# Designing an antibody Fv against a bacterial DUF2488 protein

The site on this bacterial DUF2488 domain-containing protein posed a problem of mixed chemistry. Its helices and loops placed glutamates close to arginines, with aromatic and aliphatic side chains among them. A binder had to accommodate both signs of charge while covering the nonpolar surface in between.

Target sequence: MTTYHYVLASQKFLLEEEPFQEVLEERYRYYKEHNQEIDFWLVKQPAFLEAPSLQSVKEKCPQPAVAVISTNVNFINWLKLRLEYVLTGSFDAPSEEISDPLASLESVNSDQ

Starting Fv: VH: QITLKESGPTLVKPTQTLTLTCTFSGFSLNAKGVGISWIRQPPGKALEWLASIDRRDRKSYNPSLKSRLTVTKDTSKNQVVLTMTNMDPVDTATYYCARTDRYILDYWGQGTLVTVSS VL: DIQMTQSPSSLSTSVGDRVTITCRASQDIEFFLAWYQQKPGKAPKLLIYDASTLYSGVASRFSGSGSGTDFTFTISSLQPEDVATYFCQQNFSRLYTFGQGTKLEIK

A model of the two together, with the target as the first chain:
């Protein structure tokens, strides 16, 4: 069981309105230069929001949602300071409510 | 060549509003990761960041001064404007504009000294 | 608010000496620290970003190190043209803050 931290926003806000790609490029450059393993993931329509314990969080976020999920709390705090107007929180996984911390509901709709 | 230049009044009376214009060339405010920041420095003292604005019109302000500051841009004129209300003698400083490139202040204007005095 | 504290506030040393300036952040800022040089009557000039990366065109005698909360700026061999005030700055947050500065002079 691992604690995951997240930044959560609508896909419109994070992927279209914010300079999200530019923010992440700073982090990727540093990780590459220092041979660090990626410990954060972008997940569209994250399944963890379907957990009953996270219903109030889901209600605050305009849909469709996107999350950046990480085991590194300082990285998530950094993202909050860079992105402004995002929701943050944490959850433990795997658990009864959340079996896969990185699962996306979006992939179910693309089976055509 | 990248340049920035601050312009506006050099003498302001207490309670008046200061308006400074940053005019830049050699880059576009529409470029990814690019923004403009305003920084001031009272004579002989530390640098103090005031405000920033980026290509998407996202603004940030020094929390201790937020109620007095407004930053706006005119991308077609390569200009960014800072407005600071209710000036006081303690606001006497050199005011700089600088290019922000992915949160790094890589090019600075020469600065303009603004004196606040009766 | 992330506070940046520099030490020492002033320093007087000889040409050729090694110079060390420290900067401490009030919270973990990882590697998001820059160093600036400000010569008298001039605007600041960026020397180092990401704690240790030399900005383009900056002399190799300048270096930076550290991460987290404690950072060090070094001039390996002081030159006469290095007389200036040096500032650290965190860019971990969009609400930038600077150290109070270190005035460097030659004896």
């Amino acid at each position: 069981m691992t604690t995951y931290h997240y930044v959560l926003a609508s896909q419109k806000f994070l992927l279209e309105e914010e300079p999200f790609q530019e923010v992440l490029e700073e982090r990727y450059r540093y990780y590459k230069e220092h041979n660090q393993e990626i410990d954060f993931w972008l997940v569209k329509q994250p399944a963890f929001l379907e957990a009953p314990s996270l219903q109030s969080v889901k209600e605050k976020c305009p849909q469709p949602a996107v999350a950046v999920i990480s085991t590194n709390v300082n990285f998530i705090n950094w993202l909050k300071l860079r992105l402004e107007y995002v929701l943050t929180g944490s959850f433990d996984a795997p658990s009864e409510e959340i079996s896969d911390p990185l699962a996306s509901l979006e992939s179910v709709n693309s089976d055509q | 060549q990248i340049t920035l230049k601050e312009s506006g009044p050099t003498l302001v009376k207490p309670t008046q509003t200061l308006t400074l214009t940053c005019t830049f060339s050699g880059f576009s405010l529409n470029a990814k990761g690019v923004g403009i920041s305003w920084i001031r420095q009272p004579p002989g003292k530390a640098l103090e960041w005031l405000a920033s604005i980026d290509r998407r019109d996202r603004k940030s302000y020094n929390p201790s001064l937020k109620s007095r500051l407004t930053v706006t841009k005119d991308t077609s004129k390569n200009q960014v404007v800072l407005t600071m209300t209710n000036m006081d003698p303690v606001d006497t400083a050199t005011y700089y504009c600088a290019r922000t490139d992915r949160y790094i202040l890589d090019y600075w204007g020469q600065g303009t000294l603004v004196t606040v005095s009766s | 608010d992330i506070q940046m504290t520099q030490s020492p506030s002033s320093l007087s040393t000889s040409v050729g000496d090694r110079v060390t300036i420290t900067c401490r952040a009030s919270q973990d800022i990882e590697f998001f620290l820059a160093w600036y040089q400000q010569k008298p009557g001039k605007a600041p000039k960026l020397l180092i970003y990401d704690a240790s990366t030399l900005y383009s065109g900056v002399a190799s005698r300048f270096s930076g190190s550290g991460s987290g909360t404690d950072f060090t700026f070094t001039i390996s061999s002081l030159q006469p043209e290095d007389v200036a005030t040096y500032f650290c700055q965190q860019n971990f947050s969009r609400l930038y803050t600077f150290g109070q500065g270190t005035k460097l002079e030659i004896k």

Binder residues are marked VH or VL and numbered sequentially along each chain, without an antibody numbering scheme. All structures and binding effects described here were computed, and would need experiments to confirm them. Each variant was made from the template, meaning the best design up to that point.

## The target's W78 patch and E17–P19 edge

After VL F32->H, the binder showed a predicted gain in affinity over the starting template. Either ring rested on target W78. Elsewhere, VH R102 gained a salt bridge to target E26, VH Y103 reached target W78 and VH K32 met target P19, while VH R58 stopped packing against target E18. The smaller, more polar ring may have let nearby loops settle differently. The mutation was kept.

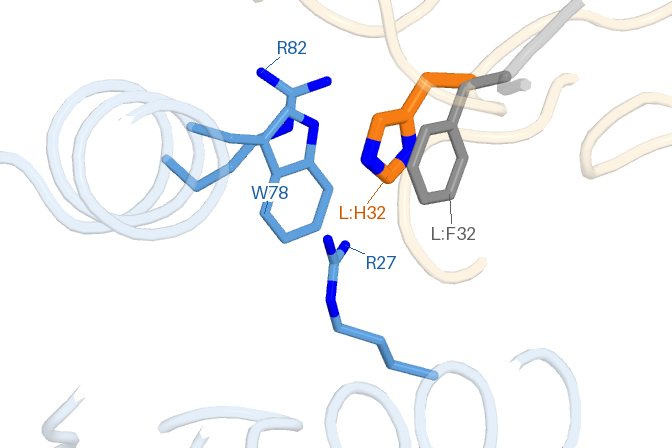
VL F32->H is shown with the old side chain in gray, the new one in orange, and target R27, W78 and R82 in blue. Each close-up shows one of several predicted models, with close polar atoms joined by dashes; a bond that most other predictions lack is treated as absent in the text.

Carrying VH R55->W and VH L105->I, the binder was predicted to bind better than the template. The arginine had lain against target E17 and hydrogen-bonded to its backbone, whereas the tryptophan covered target E18 and P19. VH 105 had no stable target contact in either form. Aromatic rings pack well on proline, a plausible source of the gain, although the mutations were not tested separately. Both were carried forward.

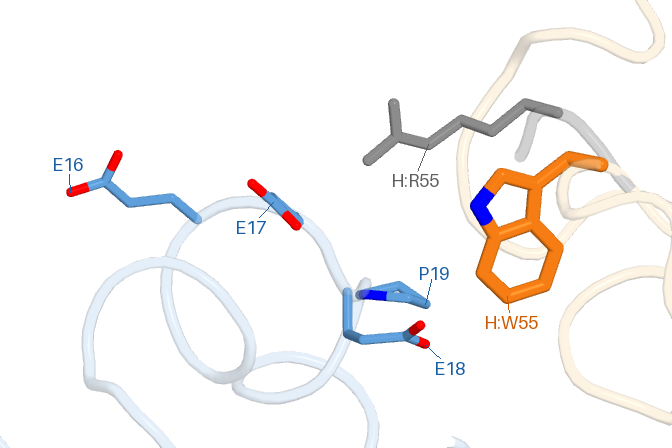
VH R55->W is shown beside target E16, E17, E18 and P19.

With the template as the baseline, VL E30->Q and VL H32->W sharply lowered predicted affinity. VL E30 had formed a salt bridge with target R27, hydrogen-bonded to target N72 and leaned on target N74, while VL H32 had touched target W78. The variant could not be placed reliably, so its contacts were unknown. Lost charge, crowding by the larger ring, or both could have been responsible. The template was unchanged.

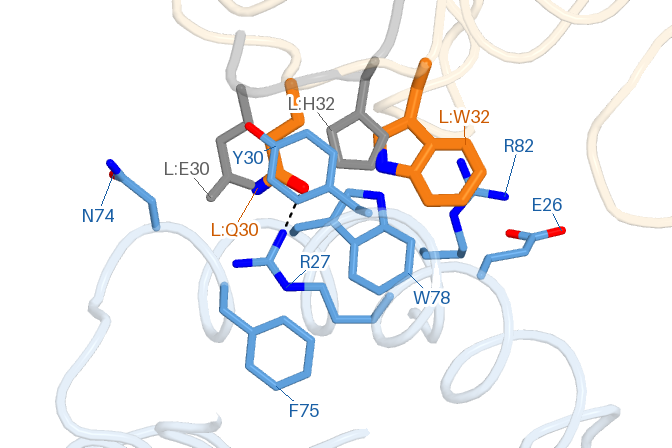
VL E30->Q and VL H32->W are shown with target residues including R27, N74 and W78.

The binder with VH R56->A, VH Y103->Q and VL F31->G was expected to bind less avidly than the template. Alanine touched target P19 but gave up the arginine's salt bridge to target E18 and its packing on target F13. Glutamine retained target R82 but lost target W78, and glycine only grazed target Y30, where phenylalanine had covered both it and target R27. The whole Fv also shifted, making it hard to blame any single mutation. None was kept.

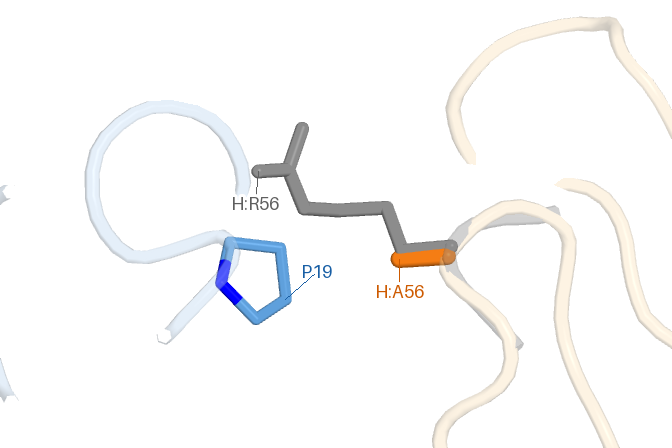
VH R56->A is shown near target P19, with the old binder laid onto the new pose.

## The light-chain loops

Under VL S52->D, modelled binding was essentially unaffected. Serine had only brushed target Y30 and H34. Aspartate hydrogen-bonded to target H34 but brought its negative charge close to target E33, so attraction and repulsion may have cancelled. The template retained serine.

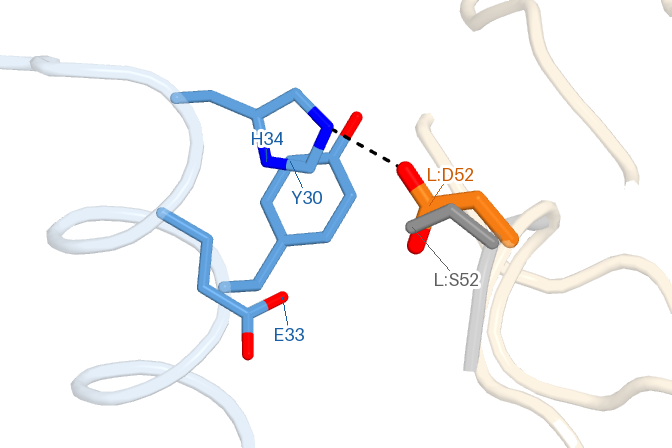
VL S52->D is shown with target Y30, E33 and H34.

After VL E30->A, the binder showed a large computed loss in affinity relative to the template. Alanine could not supply the glutamate's salt bridge to target R27 or its hydrogen bond to target N72, and no dependable model of the complex emerged. This single mutation pointed to VL E30 as an anchor, and the glutamate stayed.

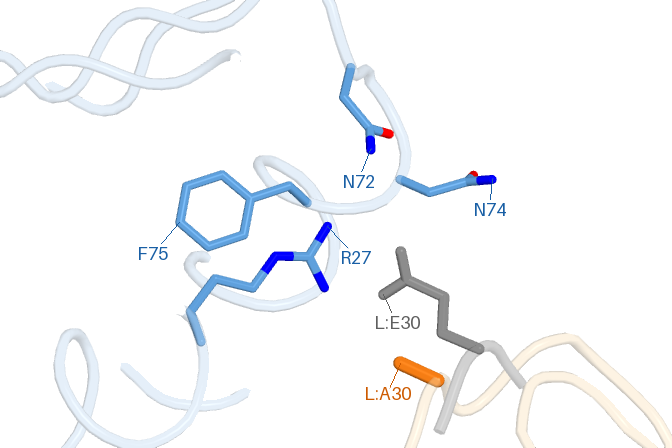
VL E30->A is shown with target R27, N72, N74 and F75.

Carrying VL S52->D, VL T53->Y and VL L95->H, the binder was predicted to bind better than the template. The aspartate again bonded to target H34 near target E33. Tyrosine lay against target R29, where threonine had made no lasting contact, and VL 95 engaged the target neither before nor after. The aspartate alone had been neutral, so the gain presumably involved another mutation or the combination. All three entered the template.

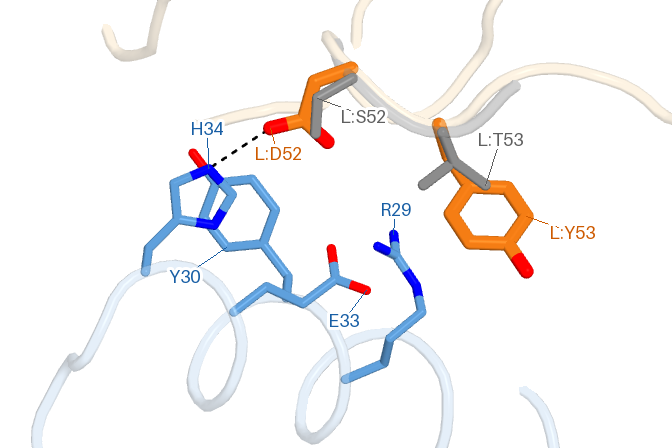
VL S52->D and VL T53->Y are shown with target R29, Y30, E33 and H34.

With the template as the baseline, VL H95->T left predicted affinity about level. Neither side chain held a contact with the target, which probably explained the tolerance, although neighbouring contacts with target L81 and R82 were rearranged. Histidine remained.

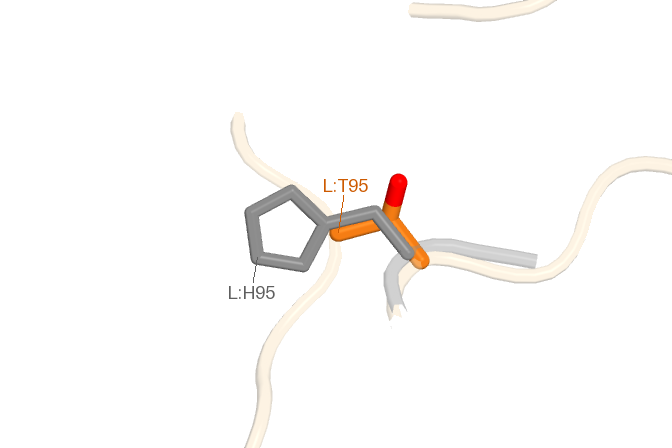
VL H95->T is shown with no target residue close enough to be drawn.

## CDR-H2 and CDR-H1

The binder with VH R56->F was expected to bind less avidly than the template. The arginine had formed salt bridges with target E17 and E18 and touched target F13, whereas phenylalanine merely rested against target E17. A neutral ring seemed a poor substitute for a positive charge at this acidic edge, and it was not adopted.

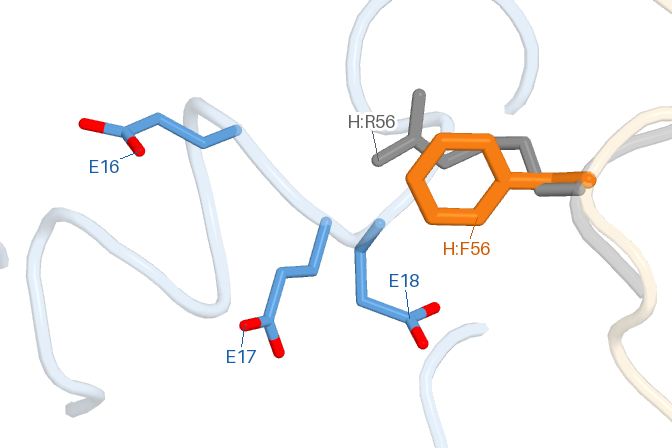
VH R56->F is shown near target E16, E17 and E18, with the old binder laid onto the new pose.

Under VH K32->N and VH G33->L, modelled binding was better. Lysine had contacted target E17 and bonded to the backbone of target E16, while asparagine sat on target P19. Leucine covered target P19 and V23, where glycine had scarcely reached the proline. Filling this nonpolar patch was a likely benefit, though its share could not be separated from that of the asparagine. Both mutations were kept.

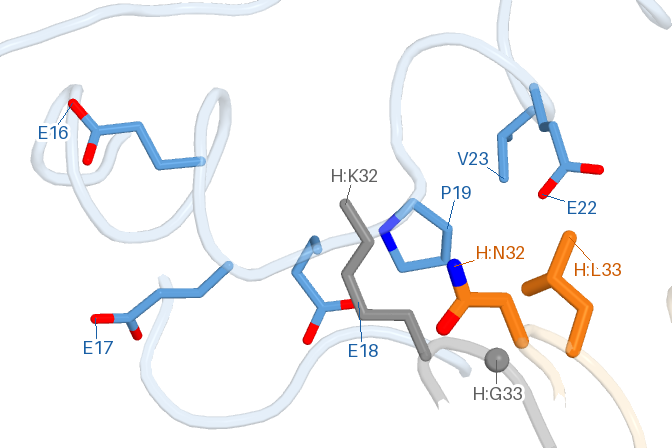
VH K32->N and VH G33->L are shown with target residues including E17, P19, E22 and V23.

## The light chain along the target's helices

After VL D52->L and VL R94->Y, the binder showed a steep predicted loss in affinity relative to the template. Leucine packed against target Y30 and H34 but could not make the aspartate's hydrogen bond to the latter. Tyrosine lay on target L81, whereas arginine had lain on target R82. The new packing apparently did not compensate for the charged side chains removed, but the loss could not be assigned to either position. Both mutations were dropped.

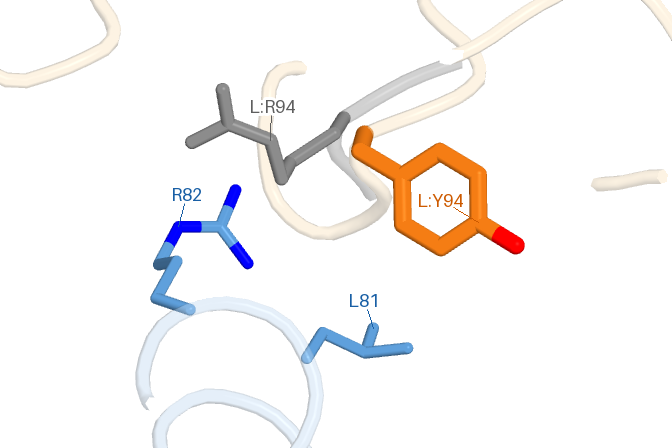
VL R94->Y is shown with target L81 and R82.

Carrying VL Y53->S, the binder was predicted to bind better than the template. By then the tyrosine had spread over target R29, Y30, E33 and H34, with hydrogen bonds to target R29 and E33. Serine kept only the bond to target R29, so local contacts did not explain the gain. Elsewhere, VH N32 bonded to target E22, VL H32 bonded to target R27, and VH R102 paired with target E25. A smaller residue may have let the Fv seat better overall. Serine was carried forward.

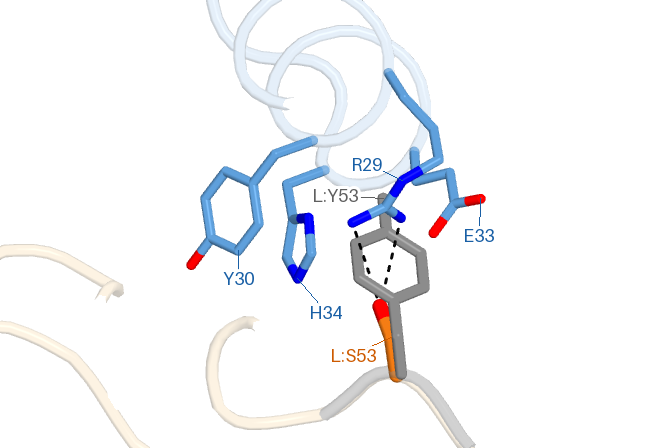
VL Y53->S is shown with target R29, Y30, E33 and H34.

With the template as the baseline, VL E30->L greatly lowered computed affinity. Leucine preserved the packing on target N74 but lost the salt bridge to target R27 and the hydrogen bond to target N72. Together with the alanine and glutamine variants, this suggested that the position depended on a carboxylate more than on bulk. The template kept its glutamate.

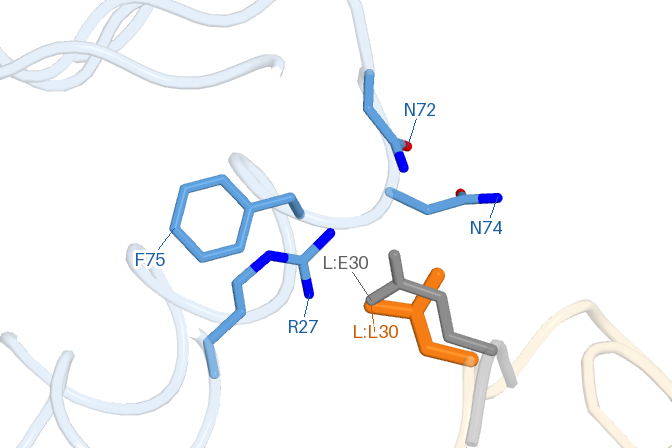
VL E30->L is shown with target R27, N72, N74 and F75.

## CDR-H3 and the CDR-L2 region

The binder with VH R102->G, VL Y49->L and VL D52->N was expected to bind far less avidly than the template. Glycine removed the salt bridges to target E25 and E26, and asparagine did not maintain the bond to target H34. Framework position VL 49 lost its faint contact with target E26 and R29. The missing salt bridges were a plausible cause, but were not tested alone. The variant was set aside.

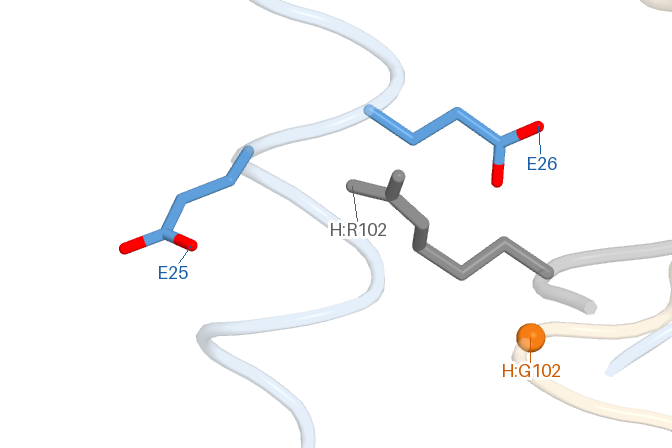
VH R102->G is shown with target E25 and E26.

Under VH N32->I and VH Y103->N, modelled binding was much worse. Isoleucine stayed on target P19 but lost both packing and hydrogen bonding with target E22. At VH 103, asparagine still touched target R82, though without a broad ring to lay against the arginine. Either change could have mattered, and neither was retained.

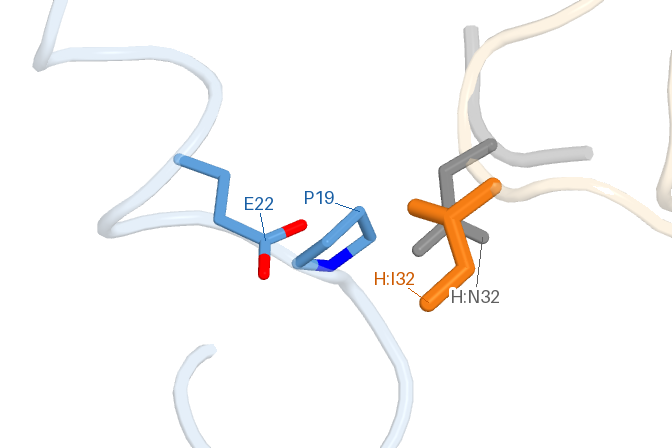
VH N32->I is shown with target P19 and E22.

After VH Y103->F, VL Y49->F and VL S53->Y, the binder showed a large predicted loss in affinity relative to the template. VH F103 kept target R82 and added target F20 and W78, while VL F49 remained marginal. VL Y53 replaced the hydrogen bond to target R29 with packing. Meanwhile, VH N32 lost its bond to target E22, and VH L33 left target P19 and E22 for target F20. Reversing the favorable serine mutation probably contributed, so the cost of removing the two tyrosine hydroxyls was uncertain. The template stood.

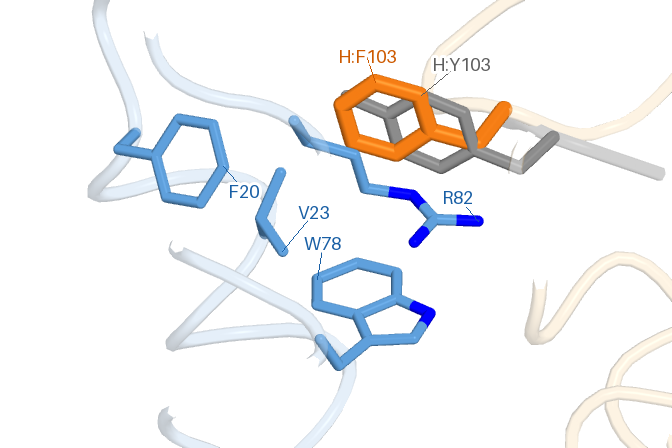
VH Y103->F is shown with target F20, V23, W78 and R82.

Carrying VH Y103->R and VL D52->S, the binder was predicted to bind far worse than the template. The tyrosine had rested on target R82 and the aspartate had bonded to target H34, but no trustworthy pose was found for their replacements. Repulsion between the new arginine and target R82 was one possible explanation. Neither mutation was kept.

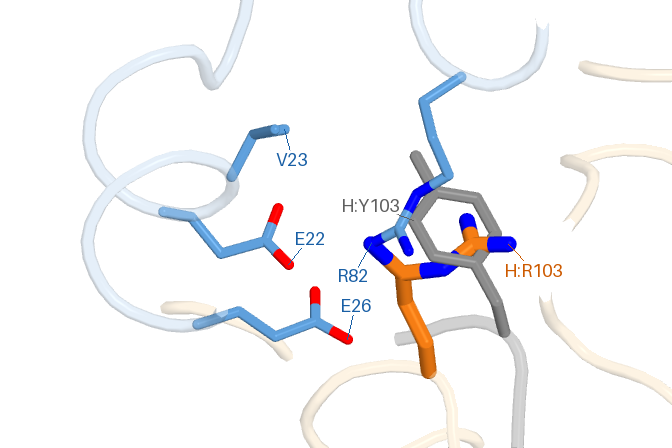
VH Y103->R is shown with target E22, V23, E26 and R82.

## The whole interface

The best design was the template established by VL Y53->S, and it was predicted to bind far better than the starting Fv. Its net mutations were K32->N, G33->L, R55->W and L105->I in VH, and F32->H, S52->D, T53->S and L95->H in VL.

Final Fv: VH: QITLKESGPTLVKPTQTLTLTCTFSGFSLNANLVGISWIRQPPGKALEWLASIDWRDRKSYNPSLKSRLTVTKDTSKNQVVLTMTNMDPVDTATYYCARTDRYIIDYWGQGTLVTVSS VL: DIQMTQSPSSLSTSVGDRVTITCRASQDIEFHLAWYQQKPGKAPKLLIYDADSLYSGVASRFSGSGSGTDFTFTISSLQPEDVATYFCQQNFSRHYTFGQGTKLEIK

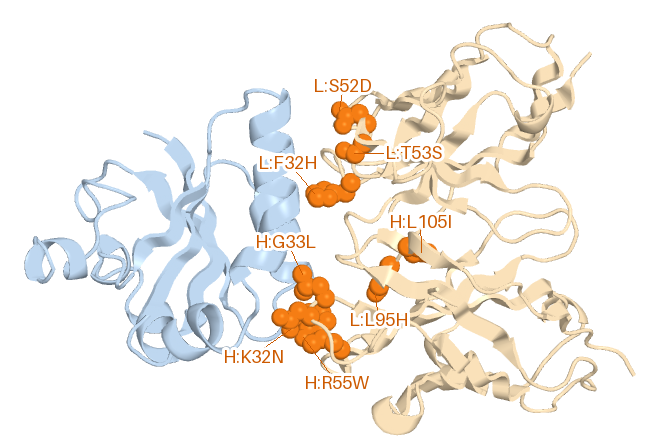
The final complex is shown with the target in pale blue, the binder in pale orange, and side chains that differ from the start as orange spheres.

The predictions favored charges matched to each part of the site. The clearest cases were glutamate at VL 30, facing target R27 and N72, and arginine at VH 56, facing target E17 and E18. Arginine at VH 102, paired with target E25 and E26, fitted the same pattern on less direct evidence.

Between these charges, the favored design covered target P19 and V23 with tryptophan at VH 55 and leucine at VH 33. It set VH Y103 against target R82, VL F31 against target Y30, and VL H32 and the unmutated VL F92 against target W78. Small polar residues at VH 32, VL 52 and VL 53 supplied hydrogen bonds to target E22, H34 and R29, respectively. Of these packing and polar choices, only VL H32 and VL S53 gave predicted gains as single mutations.

The predictions disfavored neutral replacements at VL 30 and VH 56, as well as every combination that replaced VH Y103. They also argued against adding bulk simply to touch more surface, since serine at VL 53 outperformed a tyrosine that covered much more of the target.